# A minibinder for a bacterial methylated-DNA–[protein]-cysteine S-methyltransferase

The target is a bacterial methylated-DNA–[protein]-cysteine S-methyltransferase.

Target sequence: MNKEITVGHYLSPLGLIEVVGGEDAVYSICFVDDEDKKDSKLSDPVKDGLQQLNEYFFEGRKTFDFSFSLNSASTTFSKSAWSVAAAIPYGETVSYAHLAREVGNPRACRAVASAMAYNRLLIVIPCHRVIASDGSLSGYRGGVWRKKWLLEYERRMFFL

Starting binder sequence: RAYEVLMPEFEVLREMAKDNPEGLKLVDDFEEHVKREYPNELDVEEVRKEYFEMMKEFVKILEQ

Folding the sequences together gives this model.
């Protein structure tokens, strides 16, 4: 019941990543400016998340298998959109319209865009891989420059 | 060497700044700085904070 939340940090090529989770799962992954809190003991899911993020940036990891929770999604629709987005392969992109069709409501592009904008599990739920039909990047919770970086990185590393 | 480990990241930054001479110069200057100040460093973590400070400036340049 009283599961302690732990907070870990990883200084990535894109800046400081904060990973928050408990004994059951990682609850959030986001970019932060400074580490306001640093825990000396990290739960296993948080340790695994930090390790796999490092592997993503430096060791060619393309998929994630640590425990994370979609329960931070504010709506059932957002949870569905995050789940469908998680299936977008490394190094590929899809449009917001495509994702709306995959969620089962082809008219829901705006709702999909909102779900991507509120992604609390950056990188692991790869909203950076969802772009506008004209190829423009629109937005990214961590800033459009990070989205551009991630897409270019995945394009280059896909063949390695 | 740490600067060798950073090479893929430098190439990504150069692509992001391909039409921005100021951004390209910043990346080139930083790579030269790392080679000069950390020529034998094996641990990329020793350079990572300076790298991120460079990244903050890089983003400002790209967003101008």
């Amino acid at each position: 019941m009283n599961k302690e939340i732990t907070v870990g940090h990883y200084l990535s090529p894109l800046g400081l990543i904060e990973v928050v989770g408990g004994e059951d799962a990682v609850y959030s992954i986001c970019f932060v400016d400074d580490e306001d809190k640093k825990d000396s003991k990290l739960s296993d899911p948080v340790k695994d998340g930090l390790q796999q993020l490092n592997e993503y940036f430096f060791e060619g990891r393309k998929t994630f298998d640590f425990s994370f929770s979609l329960n931070s999604a504010s709506t059932t629709f957002s949870k569905s959109a995050w789940s469908v987005a998680a299936a977008i392969p490394y190094g590929e992109t899809v449009s917001y319209a495509h994702l709306a069709r995959e969620v089962g409501n082809p008219r829901a592009c705006r709702a999909v865009a909102s779900a991507m904008a509120y992604n609390r599990l950056l990188i692991v739920i790869p909203c950076h891989r969802v772009i506008a039909s004209d190829g423009s990047l629109s937005g990214y919770r961590g800033g459009v420059w990070r989205k551009k970086w991630l897409l270019e990185y995945e394009r280059r590393m896909f063949f390695l | 060497r740490a600067y060798e480990v950073l090479m893929p990241e430098f190439e990504v930054l150069r692509e992001m700044a391909k039409d921005n001479p100021e951004g390209l110069k910043l990346v080139d200057d930083f790579e030269e700085h790392v080679k000069r100040e950390y020529p034998n460093e094996l641990d990329v973590e020793e350079v990572r904070k300076e790298y991120f400070e460079m990244m903050k400036e890089f983003v400002k340049i790209l967003e101008q």

All structures and binding effects described here are model predictions, and experiments might show something different.

## Helix 3 beside target Leu11 and Phe58

The first variant, R48I, replaces Arg48 in the binder's third helix, which rests against the target's Leu11 and Phe58. It is predicted to bind more weakly than the starting design. The model cannot place it reliably, so its contacts are unknown. Isoleucine suits nonpolar neighbors in principle, but may lack arginine's reach and flexibility.

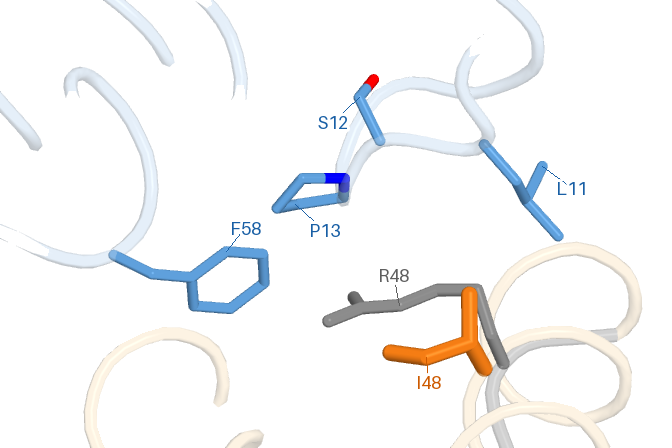
R48I laid onto the earlier design's pose near target Leu11 and Phe58, with the old side chain gray, the new one orange and target residues blue. Only one of the repeated predictions is pictured each time, with dashes for its possible hydrogen bonds; a bond that most other predictions lack is treated as absent in the text.

R48E reverses the charge of the same residue beside Leu11 and Phe58. Predicted binding is far weaker, again without a trustworthy placement. A carboxylate is costly to shield from water, and may be poorly accommodated next to these hydrophobic groups.

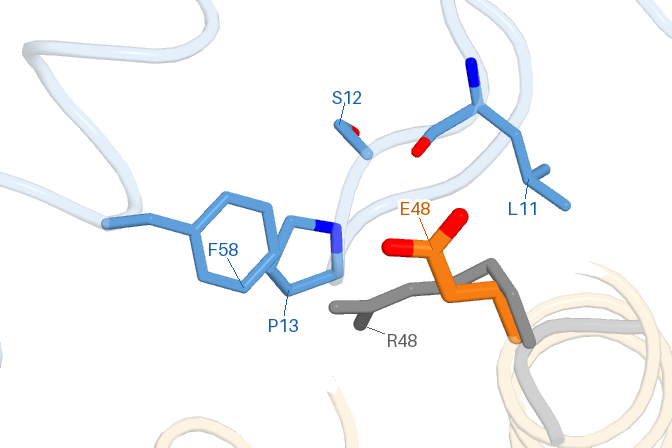
R48E with target Leu11, Ser12, Pro13 and Phe58.

## Around target Trp145 and Trp149

M16V alters helix 1, where the binder's Met16 lies against target Lys148 and Trp149 and makes a backbone hydrogen bond to Lys148. This variant is predicted to bind more weakly, and its position on the target is uncertain. Valine is shorter and branches near the backbone, so it probably cannot cover the same surface.

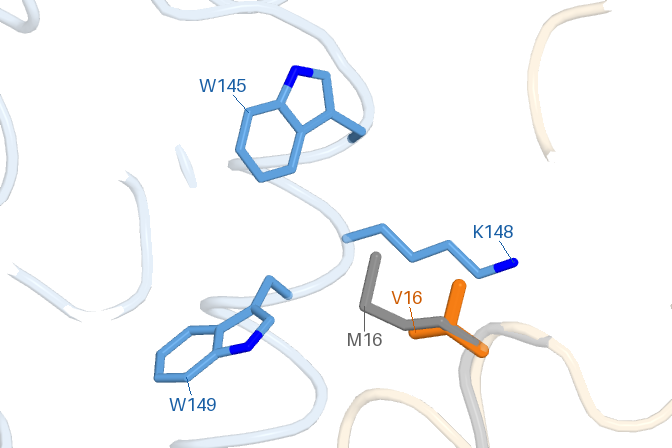
M16V laid onto the earlier design's pose, with target Trp145, Lys148 and Trp149.

Near the end of helix 3, E63D shortens a glutamate that only grazes target Trp145. Weaker binding is predicted, with no dependable binding geometry. So slight a contact does not explain the result, although aspartate's lower helix propensity may contribute.

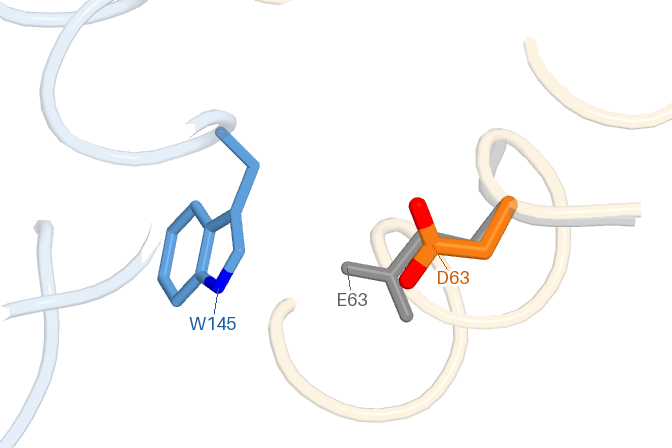
E63D laid onto the earlier design's pose, with target Trp145.

## The side chain facing target Phe58

R48A cuts binder Arg48, the neighbor of Leu11 and Phe58, down to a methyl group. The variant is predicted to bind more weakly than the starting design, which remains the best design so far. Its placement is unresolved, but this binder may depend on the contacts that a longer side chain supplies.

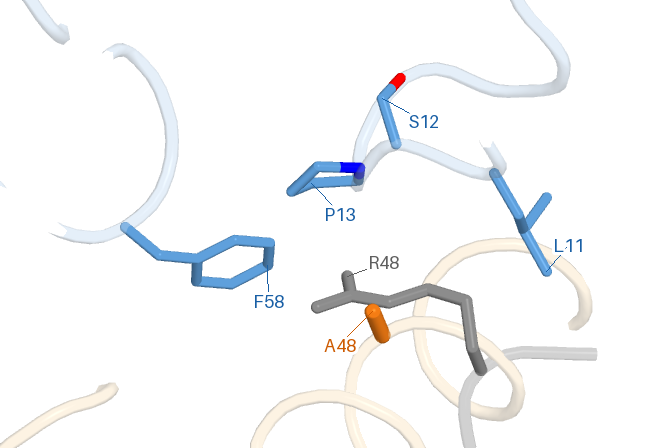
R48A with target Leu11, Ser12, Pro13 and Phe58.

## Beside the target's tryptophans

L13H puts histidine in place of the binder's Leu13, a helix 1 residue in marginal contact with target Trp149. The prediction is for weaker binding, and no clear arrangement of the complex emerges. Since the leucine offers the target so little, its role may be to support the binder's own fold, which a polar ring would do less well.

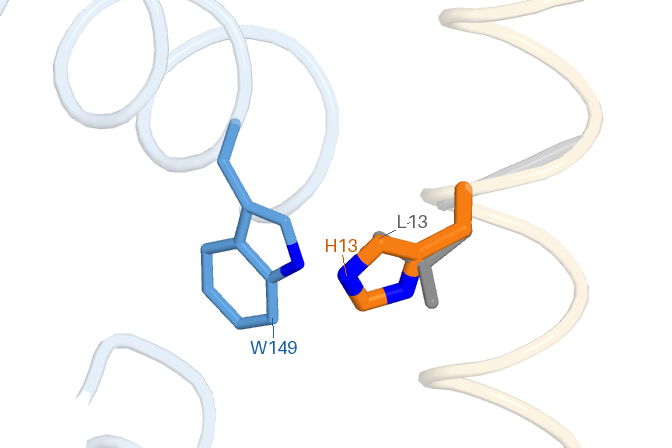
L13H laid onto the earlier design's pose, with target Trp149.

In helix 3, V59R replaces a valine that sits against target Trp145. This variant is predicted to bind more weakly and cannot be positioned with confidence. Arginine can stack on tryptophan, but its length and charge may fit badly where a compact hydrophobic group meets the ring.

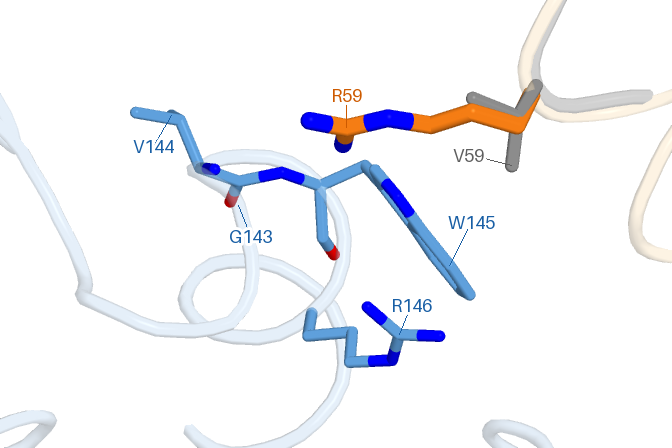
V59R laid onto the earlier design's pose, with target Gly143, Val144, Trp145 and Arg146.

## The patch around target Leu11

R48Q exchanges the binder's arginine at Leu11 and Phe58 for a neutral amide. Predicted binding is about the same, and the starting design is retained. Gln48 keeps the contact with Leu11 but not with Phe58. Positive charge therefore seems dispensable, and a fairly long, flexible side chain without negative charge may be enough here.

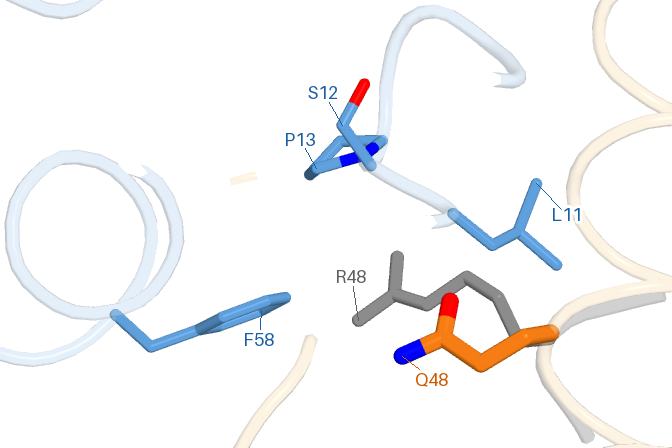
R48Q with target Leu11, Ser12, Pro13 and Phe58.

## Helix 1 and the target's aromatic surface

L13R introduces a charge at binder Leu13, which just brushes target Trp149. The variant is predicted to bind far more weakly, and the model settles on no reliable complex. Together with the histidine result, this suggests that the position needs hydrophobic character, perhaps to hold the helices in register.

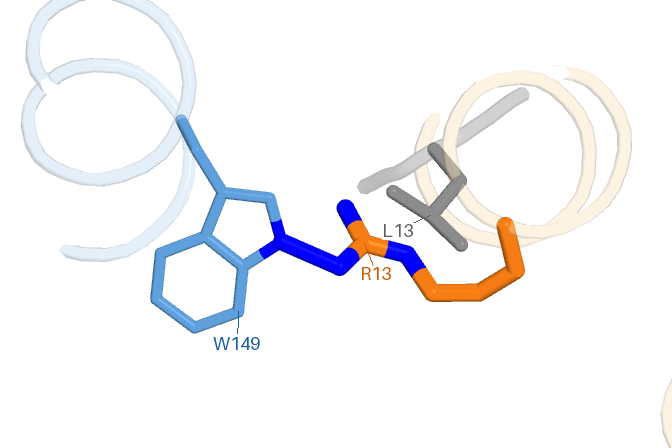
L13R with target Trp149.

E9Q removes the charge from Glu9 in helix 1, which contacts target Pro13. This variant is predicted to bind far more tightly and becomes the best design so far. Gln9 hydrogen-bonds to the backbone of target Phe57 and lies against Phe58, Trp149 and Tyr153. Elsewhere, binder Leu6 gains contact with Phe58, and Arg48 forms a hydrogen bond to the backbone of target Leu11.

The likely explanation is that glutamine, although nearly the same shape as glutamate, is easier to bury among aromatic rings. Its amide can also donate a hydrogen bond to a backbone carbonyl, which a carboxylate cannot.

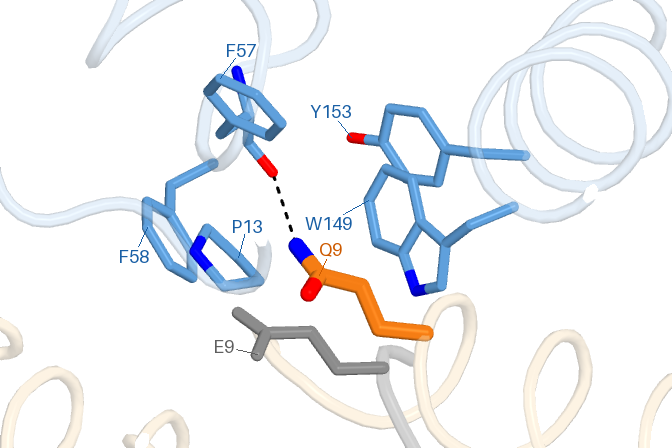
E9Q with target Pro13, Phe57, Phe58, Trp149 and Tyr153.

## The loop at target Pro13

With Gln9 carried forward, Y51H changes the helix 3 tyrosine that rests on target Pro13. Binding is predicted to be weaker than for the best design so far. His51 still touches Pro13, and Gln9 now does too, but the hydrogen bond from Arg48 to Leu11 disappears. Proline packs well against aromatic faces, and the smaller, more polar ring may seat helix 3 less securely.

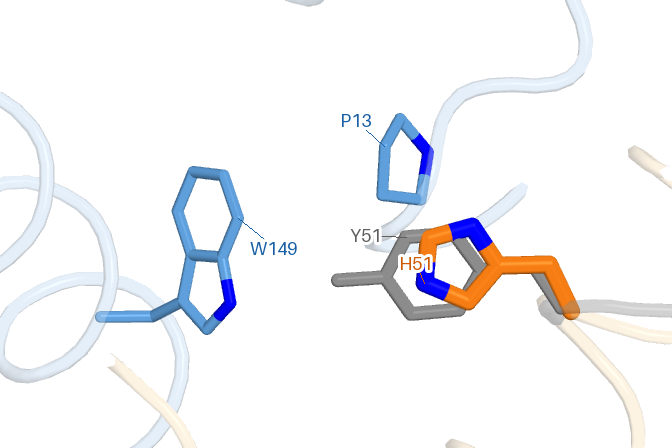
Y51H with target Pro13 and Trp149.

## Helix 1 along the target helix bearing Tyr153

V12L enlarges binder Val12, which nestles among target Trp149, Glu152 and Tyr153. The variant is predicted to bind more weakly. Leu12 keeps those neighbors and reaches Arg156, while binder Pro8 gains contact with Arg156 and Tyr51 with Phe58. However, binder Glu11 loses Arg156 and Glu15 loses Glu152. The added bulk appears to shift the helix, trading away existing contacts.

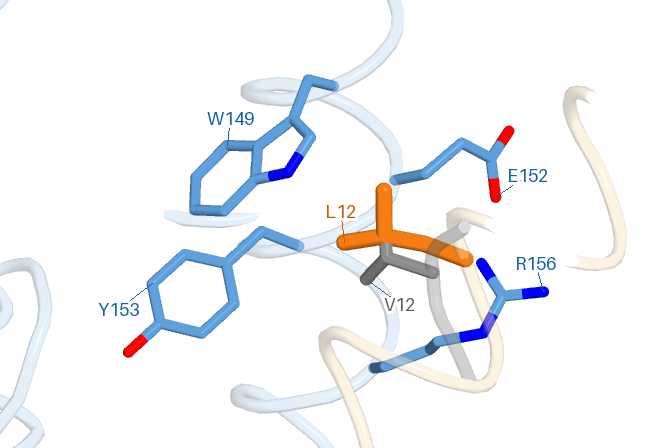
V12L with target Trp149, Glu152, Tyr153 and Arg156.

P8V replaces a proline in helix 1 that touches target Met157. Tighter binding is predicted, making this variant, with Val8 and Gln9, the best design so far. Val8 contacts both Arg156 and Met157. One turn away, binder Val5 gains Glu59, Tyr153 and Met157, although Leu6 loses Phe58. Valine restores the backbone NH that proline lacks, which may let the helix lie more closely against the target.

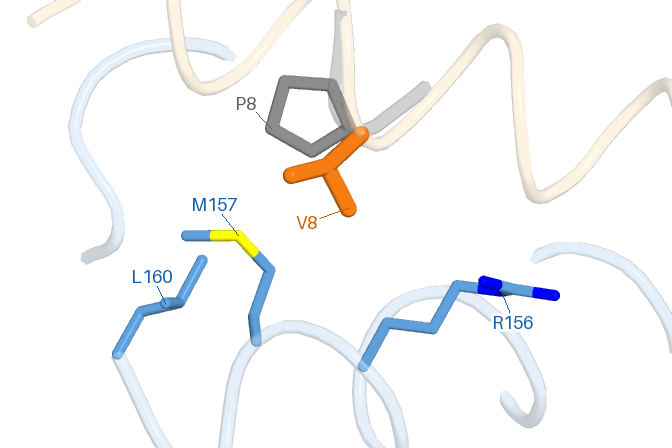
P8V with target Arg156, Met157 and Leu160.

V5P changes binder Val5, now in contact with target Phe58, Glu59, Tyr153 and Met157. Predicted binding is essentially unchanged, and the mutation is not kept. Pro5 retains Phe58 and Met157, while Val8 picks up Tyr153 and binder Glu4 reaches target Leu160. Proline is often tolerated near the start of a helix, and the new contacts may offset those lost.

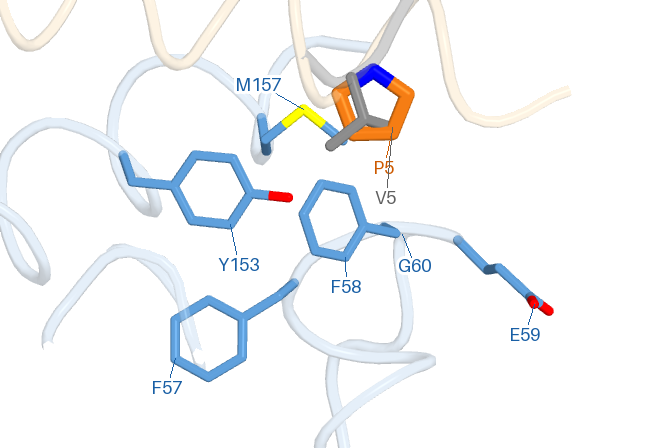
V5P with target Phe57, Phe58, Glu59, Gly60, Tyr153 and Met157.

## The strand at target Tyr10 and Leu11

R48A is next made in the binder carrying Val8 and Gln9, where Arg48 contacts target Tyr10 and Phe58 and hydrogen-bonds to the Leu11 backbone. The variant is predicted to bind about as tightly as the best design so far, and arginine stays. Ala48 touches only Phe58. The same mutation weakened predicted binding in the starting design, so helix 1 may now anchor the complex well enough to make this side chain less important.

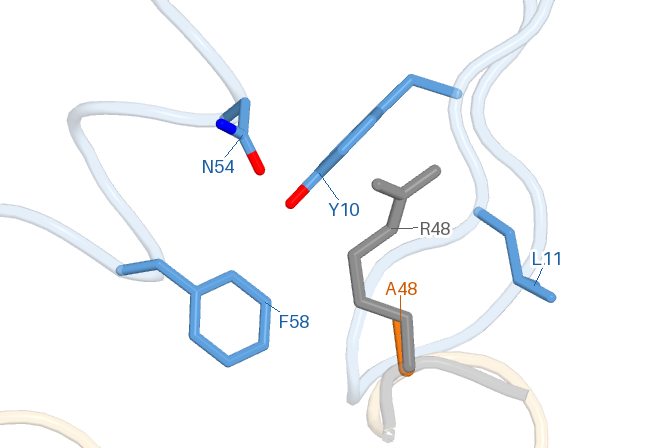
R48A with target Tyr10, Leu11, Asn54 and Phe58.

## The acidic edge at target Glu152

E15N neutralizes binder Glu15, which touches target Glu152 and brings two negative charges close together. There is no appreciable change in predicted binding, so the mutation is not carried forward. Asn15 keeps the contact without the like-charge pairing. Water may already screen the repulsion, or asparagine's poor helix propensity may cancel any benefit.

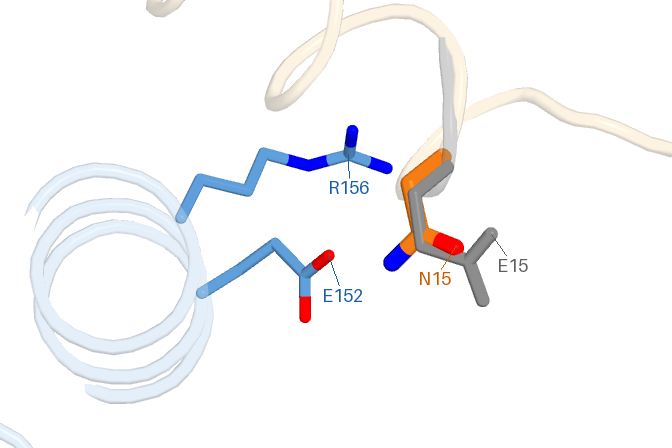
E15N with target Glu152 and Arg156.

## What the target asks of a binder

The best design overall carries E9Q and P8V. It is predicted to bind far more tightly than the starting design, with a confidently modelled interface.

Final binder sequence: RAYEVLMVQFEVLREMAKDNPEGLKLVDDFEEHVKREYPNELDVEEVRKEYFEMMKEFVKILEQ

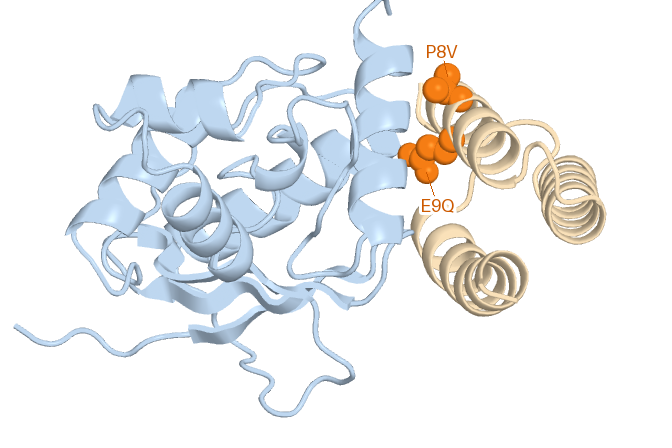
The whole final complex, with the target pale blue, the binder pale orange and the side chains that differ from the start as orange spheres.

The predictions favor a binder that covers the target's aromatic surface with two helices. In helix 1, the largest gain comes from a neutral amide at position 9, which meets target Trp149 and Tyr153 and hydrogen-bonds to the Phe57 backbone. Compact nonpolar side chains surround it: valine or proline at 5, valine rather than proline at 8, and valine rather than leucine at 12. Position 13 favors leucine despite its slight contact, and position 16 favors the reach of methionine toward target Lys148 and Trp149.

In helix 3, the predictions favor tyrosine at 51 against target Pro13, valine at 59 against Trp145, and glutamate over aspartate at 63. Binder Phe52 and Met55 also line the interface but are untested. Position 48 accepts arginine or glutamine in the starting design, and tolerates alanine once Val8 and Gln9 are present.

The predictions argue against negative charge at binder positions 9 and 48, isoleucine at 48, polar or charged replacements at 13, arginine at 59 and extra bulk at 12. Removing a charge is most useful where the side chain can then settle among aromatic rings and make a hydrogen bond, as at position 9, whereas asparagine at 15 brings no predicted gain.